The target is a bacterial protein of the gamma-glutamyl-gamma-aminobutyrate hydrolase family.

Target sequence: MNRKTKPVIGITTDYKDKYYGIEKTYSTAIARHGGLPVLIPSLGSKRTLRELISNIEGLLIPGSRDMDPKHYNQKPHKKLNPMSRQRTASEFIILEQSLKNDIPVFGICGGMQFINVFFGGTLYQDIQSLLPDASSHEKGAEHIVNIFSGTYLKKIIRKNKLKVNSYHHQAINKVSKDLTISARSDDNIVEAIESEDGALVAVQWHPELENSKASASLFECFINKSAENIK

Starting sequence of the 86-residue minibinder: MKKAIEYELRRIGHEAIIAYEEEDAEELETLLDLAIEVISEAAGPDADDEQIEETAEKALALMIPKADGIEKALELAEEFLEKHPQ

Predicted structure:
């Protein structure tokens, strides 16, 4: 009996100019590594989203504009480039439903930041303004991340150090107590977080933009965990 | 507290922050009803309905003005639920 052998991977979307969408690189990366990518529209209906989530085996939360700092009890910084409230509201529902159903979660860039805030963590709203000794993390900068021993990220990447791209101006400040920091840059920016059981992994860089062994390992691990949910 | 209950209360808290900023009184009332349902289901049939409603109201009130109140609301809910094991 040859049933579905590829997990369905839900990818959250933005709402912009009357379209639901996200950069195509996320879908391409999922498909390249053996997943079935499906875009989840940023709907407001809890009932509809619950049914959509019951039909996915893994969740990817991609990059985004900035989260409203009210969600971590801060006033907006002048450099804030806000995420739509429609996507924000929808992603809270999608993430909660995915966690409730034991669906593996992969967060990328803004997706990592969103996950941290959902769990009660905070952000630096602008690295350059608030951390003047930090290097630039914007516009395709490259830097080394240090991957910590005893983490799921270390088991996935199998390296102590990794050179990564960077396209972000915000960063995690306080990590939620429910999450573990699994990587930091040399200038101490949080570059990865994970859940205690490894079902949730998130990174600050963009592995979907790279064709490297480390990126392949990240996507393959996520898709393999998602495949365990195929019923 | 079960993790599923925690996740749901975290979602309600973040939704309440949005509704409060938008001055959406109807959504805030809906979120209160959802919080009551979540706490009621977690507490089980022996828990007092008035105490459930009071706990949900206090939790939502802690969440509304500031997101750091979500952690306090979760502590309040957990304290109540520990007194009413399934």
């Amino acid at each position: 009996m040859n049933r579905k052998t590829k997990p369905v991977i839900g990818i959250t979307t933005d709402y912009k100019d009357k379209y639901y969408g996200i950069e195509k690189t996320y879908s391409t990366a999922i498909a390249r590594h053996g997943g079935l990518p499906v875009l989840i529209p940023s709907l407001g209906s809890k009932r509809t989203l619950r049914e959509l989530i019951s039909n996915i085996e893994g969740l990817l939360i991609p990059g985004s504009r900035d989260m409203d700092p009210k969600h971590y009890n801060q006033k907006p910084h002048k450099k804030l480039n806000p995420m739509s409230r429609q996507r924000t509201a929808s992603e809270f529902i999608i993430l909660e439903q995915s966690l409730k159903n034991d669906i593996p979660v992969f967060g990328i860039c803004g997706g990592m930041q969103f996950i941290n805030v959902f769990f009660g963590g905070t952000l630096y709203q602008d690295i350059q303004s608030l951390l003047p000794d930090a290097s630039s993390h914007e516009k395709g900068a490259e830097h080394i991340v240090n991957i910590f021993s005893g983490t799921y990220l270390k088991k996935i990447i199998r390296k102590n150090k990794l050179k990564v791209n960077s396209y972000h101006h915000q960063a995690i400040n306080k990590v939620s107590k429910d999450l573990t920091i699994s990587a930091r840059s040399d200038d101490n920016i949080v570059e990865a977080i994970e859940s205690e059981d490894g079902a949730l992994v998130a990174v600050q860089w963009h592995p979907e933009l790279e064709n490297s062994k480390a990126s392949a390992s990240l996507f393959e691990c996520f898709i393999n965990k998602s495949a365990e949910n195929i019923k | 507290m079960k993790k599923a209950i925690e996740y749901e209360l975290r979602r309600i808290g973040h939704e309440a922050i949005i509704a409060y900023e938008e001055e959406d009184a109807e959504e805030l009332e809906t979120l209160l009803d959802l919080a009551i349902e979540v706490i009621s289901e977690a507490a089980g049939p022996d828990a007092d309905d008035e105490q459930i409603e009071e706990t949900a109201e206090k939790a939502l009130a802690l969440m509304i003005p500031k997101a750091d109140g979500i952690e306090k609301a979760l502590e309040l809910a957990e304290e109540f639920l520990e007194k009413h094991p399934q």

The target's site was largely helical, with H71, A89, F92, L99, F118 and F119 forming a mostly nonpolar surface among charged residues such as K46, R85, E96, K100 and D178. The binder met it mainly through helix 1. All structures and binding effects described here are computed predictions, and none was measured. Each design was compared with the parent sequence, the best one up to that point.

## Design 1: E15->N and K66->G

Binder E15 had formed a salt bridge with target K46, and loop residue K66 had rested against target N73. Predicted binding was improved, and both mutations entered the parent sequence. N15 hydrogen-bonded to the backbone of target A89, while binder E8 took over the pairing with K46. G66 only grazed target K70, and binder R11 and E22 lost their salt bridges. The new hydrogen bond may have seated helix 1 better, but neither mutation was tested alone.

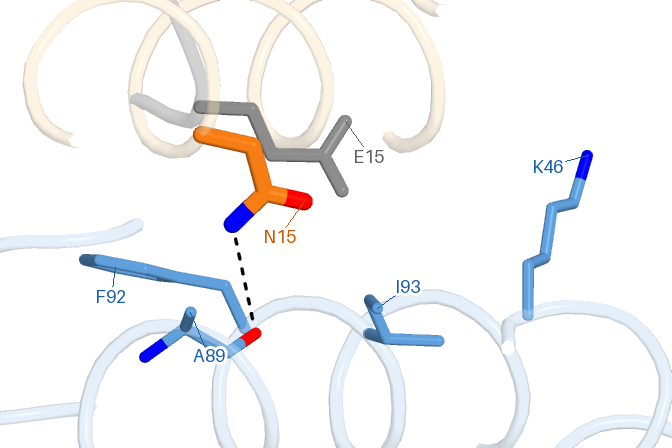
E15->N is shown with the old side chain gray, the new one orange, and target K46, A89, F92 and I93 blue. Only one of the repeated predictions is pictured each time, with dashes for its possible hydrogen bonds; some don't hold up in repeat predictions, and the text doesn't count them.

## Design 2: R11->L and H14->D

Binder R11 had lain against target F92, I93 and E96, close to the positive K46. Binder H14 had hydrogen-bonded to target H71 and contacted F92 and F118. The design scored far below the parent sequence and could not be placed reliably on the target. Burying aspartate among aromatic rings was a plausible cause, though the leucine may have contributed.

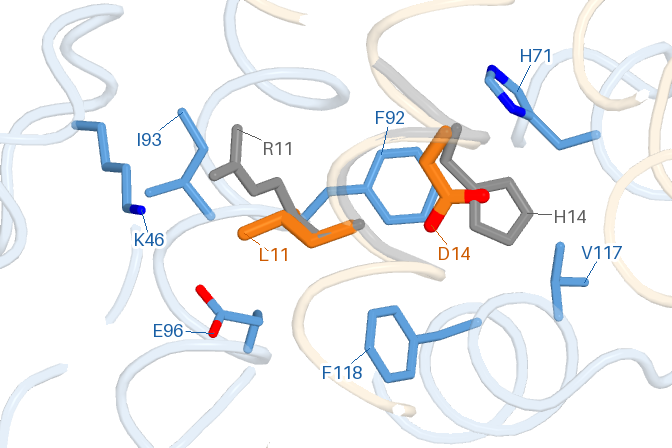
R11->L and H14->D are overlaid on the parent's pose beside target K46, H71, F92, I93, E96, V117 and F118.

## Design 3: R10->G

Binder R10 had covered target F118 and F119, hydrogen-bonded to the F119 backbone and paired with D178. The predicted effect was strongly negative, leaving the binding mode uncertain. Glycine can supply none of those side-chain interactions, and its flexibility may also have weakened the helix.

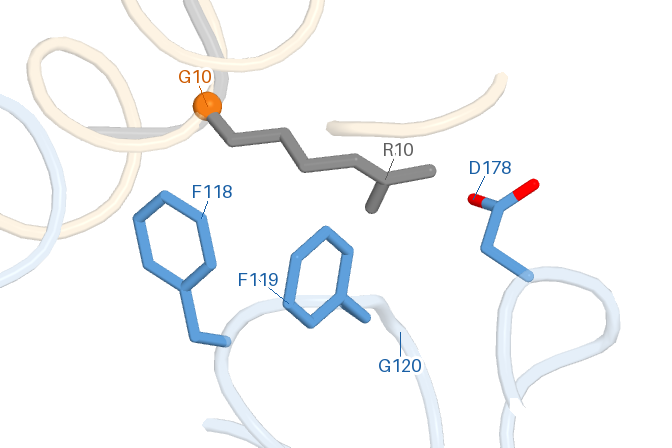
R10->G is overlaid on the parent's pose near target F118, F119, G120 and D178.

## Design 4: H14->L and P65->K

Binder H14 had sat among target H71, F92 and F118, while P65 in helix 3 had brushed target K70. Predicted binding was reduced. L14 kept the same neighbors but lost the hydrogen bond to H71, and binder R10 lost its hold on F118 and F119. K65 remained peripheral, suggesting that the cost lay in losing histidine's polar ring.

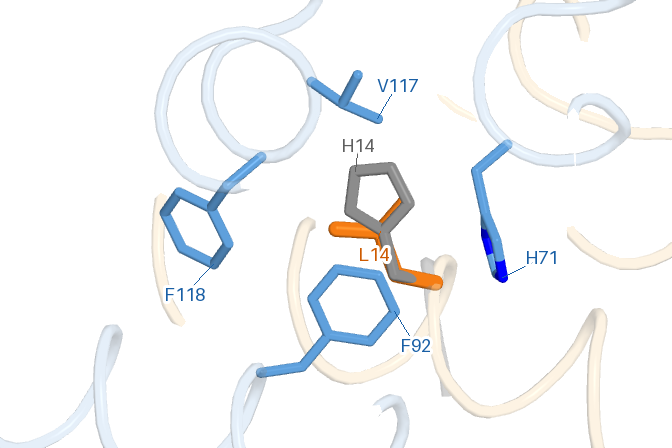
H14->L appears with target H71, F92, V117 and F118.

## Design 5: I18->Q

Binder I18 had nestled among target H71, R85, T88, A89 and F92. This design scored far below the parent sequence, with no dependable model of the complex. A polar amide probably could not repay the cost of shedding water in this largely nonpolar spot.

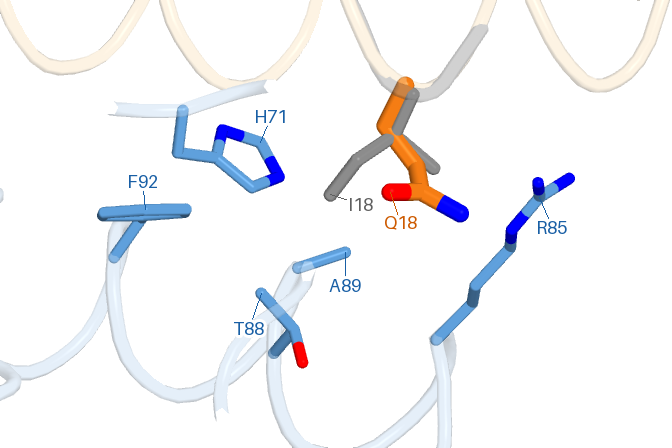
I18->Q is overlaid on the parent's pose among target H71, R85, T88, A89 and F92.

## Design 6: E6->H

Binder E6 had been close to another acid, target D178. Predicted binding was essentially unchanged, and the mutation was not kept. H6 made no lasting target contact, so the repulsion it removed was probably minor.

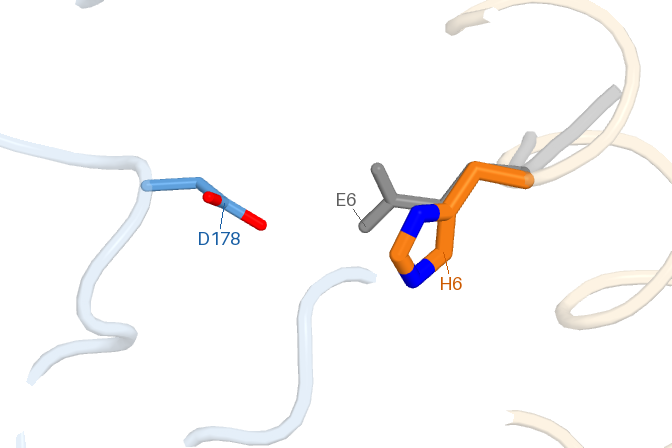
E6->H appears with target D178.

## Design 7: A4->Y and H14->T

Binder A4 had only skimmed target K100, whereas H14 had bonded to H71 and leaned on F92 and F118. The predicted effect was strongly negative, and no reliable placement emerged. Threonine is short and less suited to helices, so it may have failed to replace histidine, although the bulky tyrosine could share the blame.

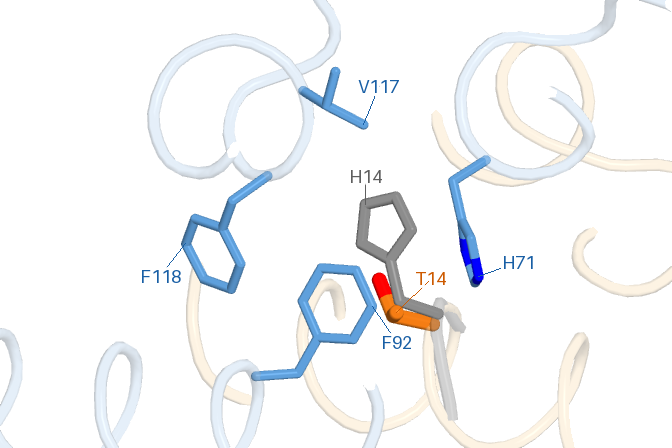
H14->T is overlaid on the parent's pose with target H71, F92, V117 and F118.

## Design 8: Y7->R and I17->Q

Binder Y7 had lain across target L99, F118 and F119, and I17 against target K70 and H71. Predicted binding was greatly reduced, and the complex could not be modelled with confidence. Both mutations put strongly polar groups where nonpolar packing had been, and either could explain the loss.

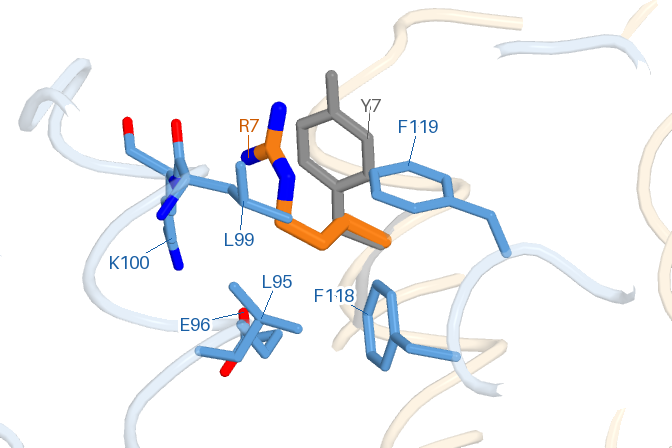
Y7->R is overlaid on the parent's pose near target L95, E96, L99, K100, F118 and F119.

## Design 9: E8->R and D68->S

Binder E8 had bridged target K46 and K100 while touching E96. Binder D68, in helix 4, had hydrogen-bonded to target N73. The pair scored far below the parent sequence. R8 still touched E96 but lost both salt bridges and brought positive charge near K46. S68 scarcely reached N73, and binder L34 lost contact with K46. The charge reversal seemed the likelier cause, but it was not isolated.

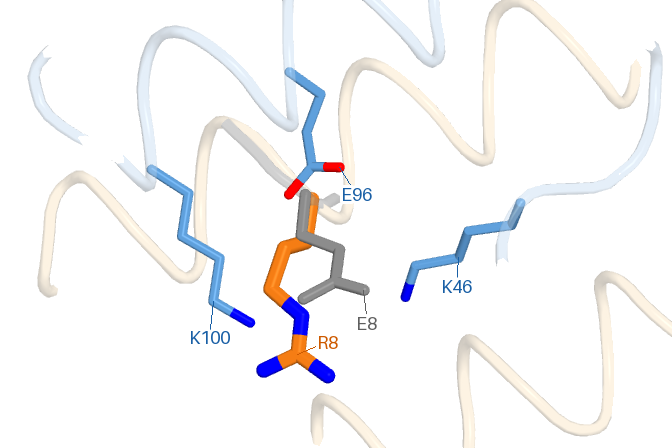
E8->R appears with target K46, E96 and K100.

## Design 10: E6->Y and Y7->M

Binder E6 had neighbored target D178, and Y7 had covered L99, F118 and F119. The predicted effect was strongly negative. Y6 made only glancing contact with target K177 and D178. M7 retained the phenylalanines but missed L99, and binder R10 slipped off F118. Since position 6 had tolerated histidine, losing the broad ring at position 7 probably mattered more.

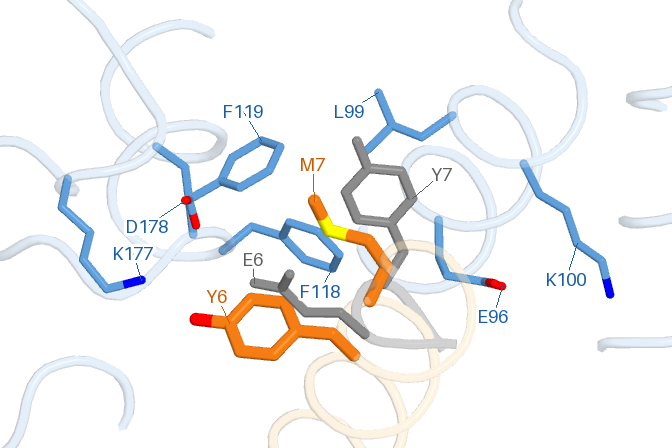
Y7->M and E6->Y appear with target E96, L99, K100, F118, F119, K177 and D178.

## Design 11: I18->M

Binder I18 had occupied the patch formed by target H71, R85, T88, A89 and F92. The design scored about level with the parent sequence, which kept isoleucine. M18 reached the same residues and added a backbone hydrogen bond with R85, while binder R11 and E22 regained their salt bridges, to no net benefit. Set beside glutamine, methionine suggested that hydrophobicity mattered more here than exact shape.

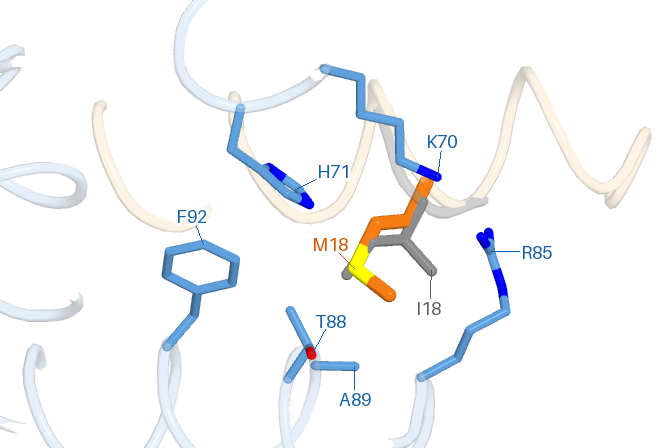
I18->M appears with target K70, H71, R85, T88, A89 and F92.

## Design 12: D48->T and P65->K

Binder D48, in a loop, had made no persistent target contact, and P65 had just reached target K70. Predicted binding was improved, and both mutations were carried forward. Neither new residue engaged the target steadily, so the contacts did not explain the gain. The result did make H14->L the likelier source of the loss in design 4.

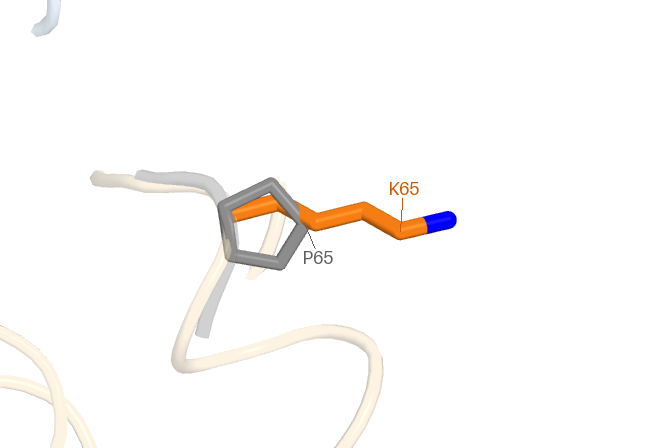
P65->K is shown with no target residue near enough to draw.

## Design 13: R11->D

In the updated parent sequence, binder R11 had touched target F92, I93, E96 and the like-charged K46. Predicted binding was sharply reduced, with no trustworthy bound arrangement. Although an acid might complement K46, it probably sat too close to E96 and the nonpolar F92 and I93.

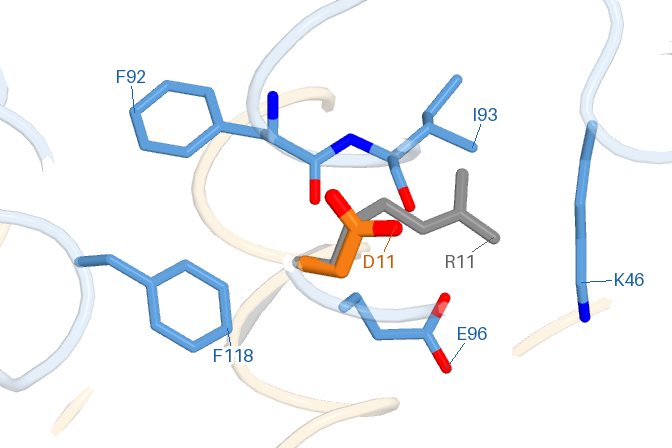
R11->D is overlaid on the parent's pose beside target K46, F92, I93, E96 and F118.

## Design 14: R11->V and I18->N

Binder R11 had contacted target K46, F92, I93 and E96, and I18 the patch around A89. The design scored far below the parent sequence. V11 fitted against F92, I93, E96 and F118, but N18 traded its packing for a hydrogen bond to target H71, and binder H14 disengaged from V117 and F118. As with glutamine, polarity at position 18 was the likely problem, though valine's share remained unknown.

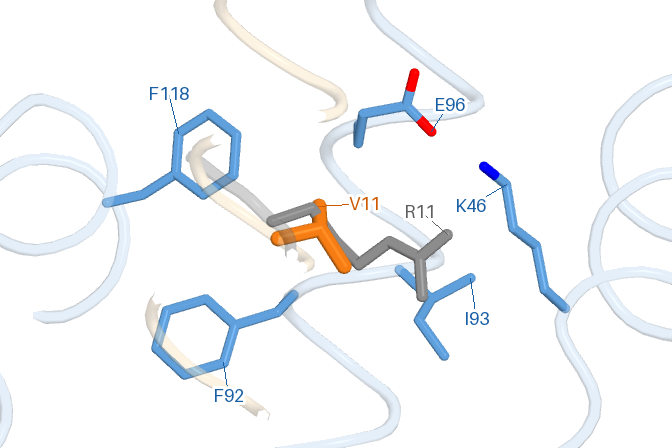
R11->V appears with target K46, F92, I93, E96 and F118.

## Design 15: A4->E

Binder A4 had made marginal contact with target K100. The predicted effect was roughly neutral, and alanine stayed. E4 found no steady partner. Binder E8 and L34 both lost contact with target K46, hinting that those interactions were dispensable.

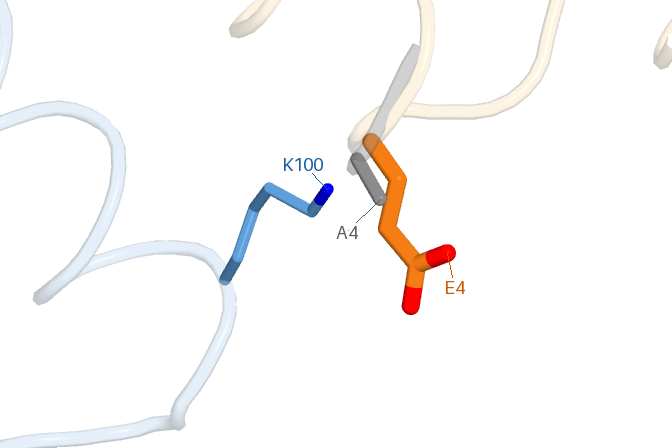
A4->E appears with target K100.

## Design 16: E21->K

Binder E21 had formed salt bridges with target K70 and R85, near the target's acidic D68. Predicted binding was reduced. K21 paired with target D68 instead, and binder R11 lost contact with K46. The new pairing apparently did not make up for those with the basic residues.

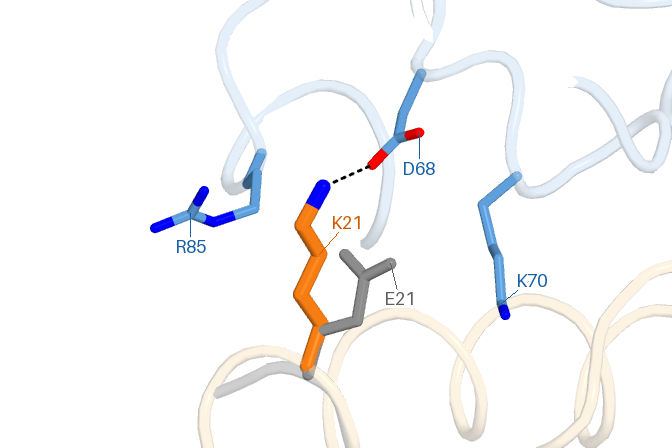
E21->K appears with target D68, K70 and R85.

## Design 17: R11->S

Binder R11 had stretched along target F92, I93 and E96, with its charge near K46. The predicted effect was positive, and the mutation was kept. S11 touched only E96. Binder N15 settled against target A89, while I18 lost contact with R85 and F92. A small neutral residue probably relieved repulsion from K46 without the conflict with E96 that aspartate would bring.

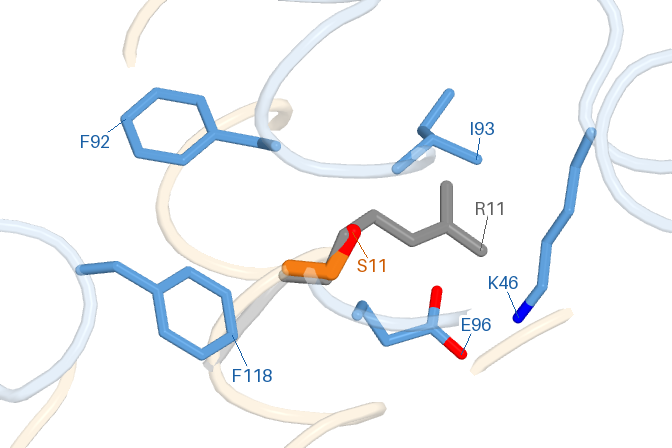
R11->S appears with target K46, F92, I93, E96 and F118.

## The final design and what the target favors

Design 17 was the best overall. It carried R11->S, E15->N, D48->T, P65->K and K66->G, scored far above the start, and had a confidently predicted interface.

Final sequence: MKKAIEYELRSIGHNAIIAYEEEDAEELETLLDLAIEVISEAAGPDATDEQIEETAEKALALMIKGADGIEKALELAEEFLEKHPQ

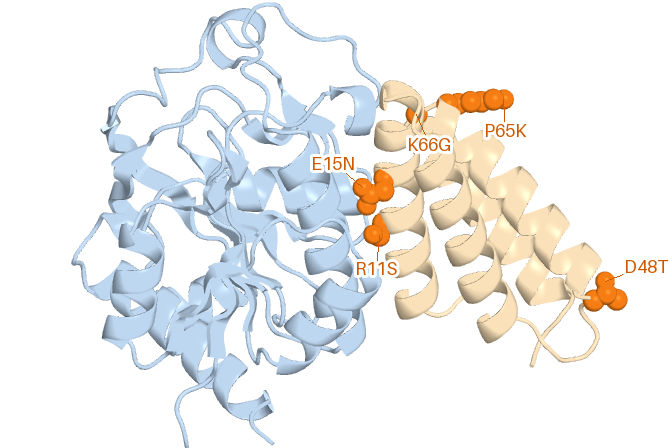
The final complex shows the target in pale blue and the binder in pale orange, with side chains that differ from the start as orange spheres.

The predictions favored an interface carried by binder helix 1. It had an aromatic Y7 over target L99, F118 and F119, arginine at 10 along the same phenylalanines, and histidine at 14 to combine packing with a hydrogen bond to target H71. Position 18 called for a hydrophobic side chain, either isoleucine or methionine. Single mutations supported the choices at 10 and 18, whereas those at 7 and 14 rested on paired changes.

Around that core, the predictions favored glutamate at binder position 21 facing target R85, and a small neutral serine at 11. With less certainty, they favored glutamate at 8 facing target K100, and asparagine at 15. Binder positions 4 and 6 each tolerated a substitution. They disfavored glycine at 10, aspartate at 11, polar amides at 18, lysine at 21 and probably arginine at 8, as well as every design that replaced Y7 or H14.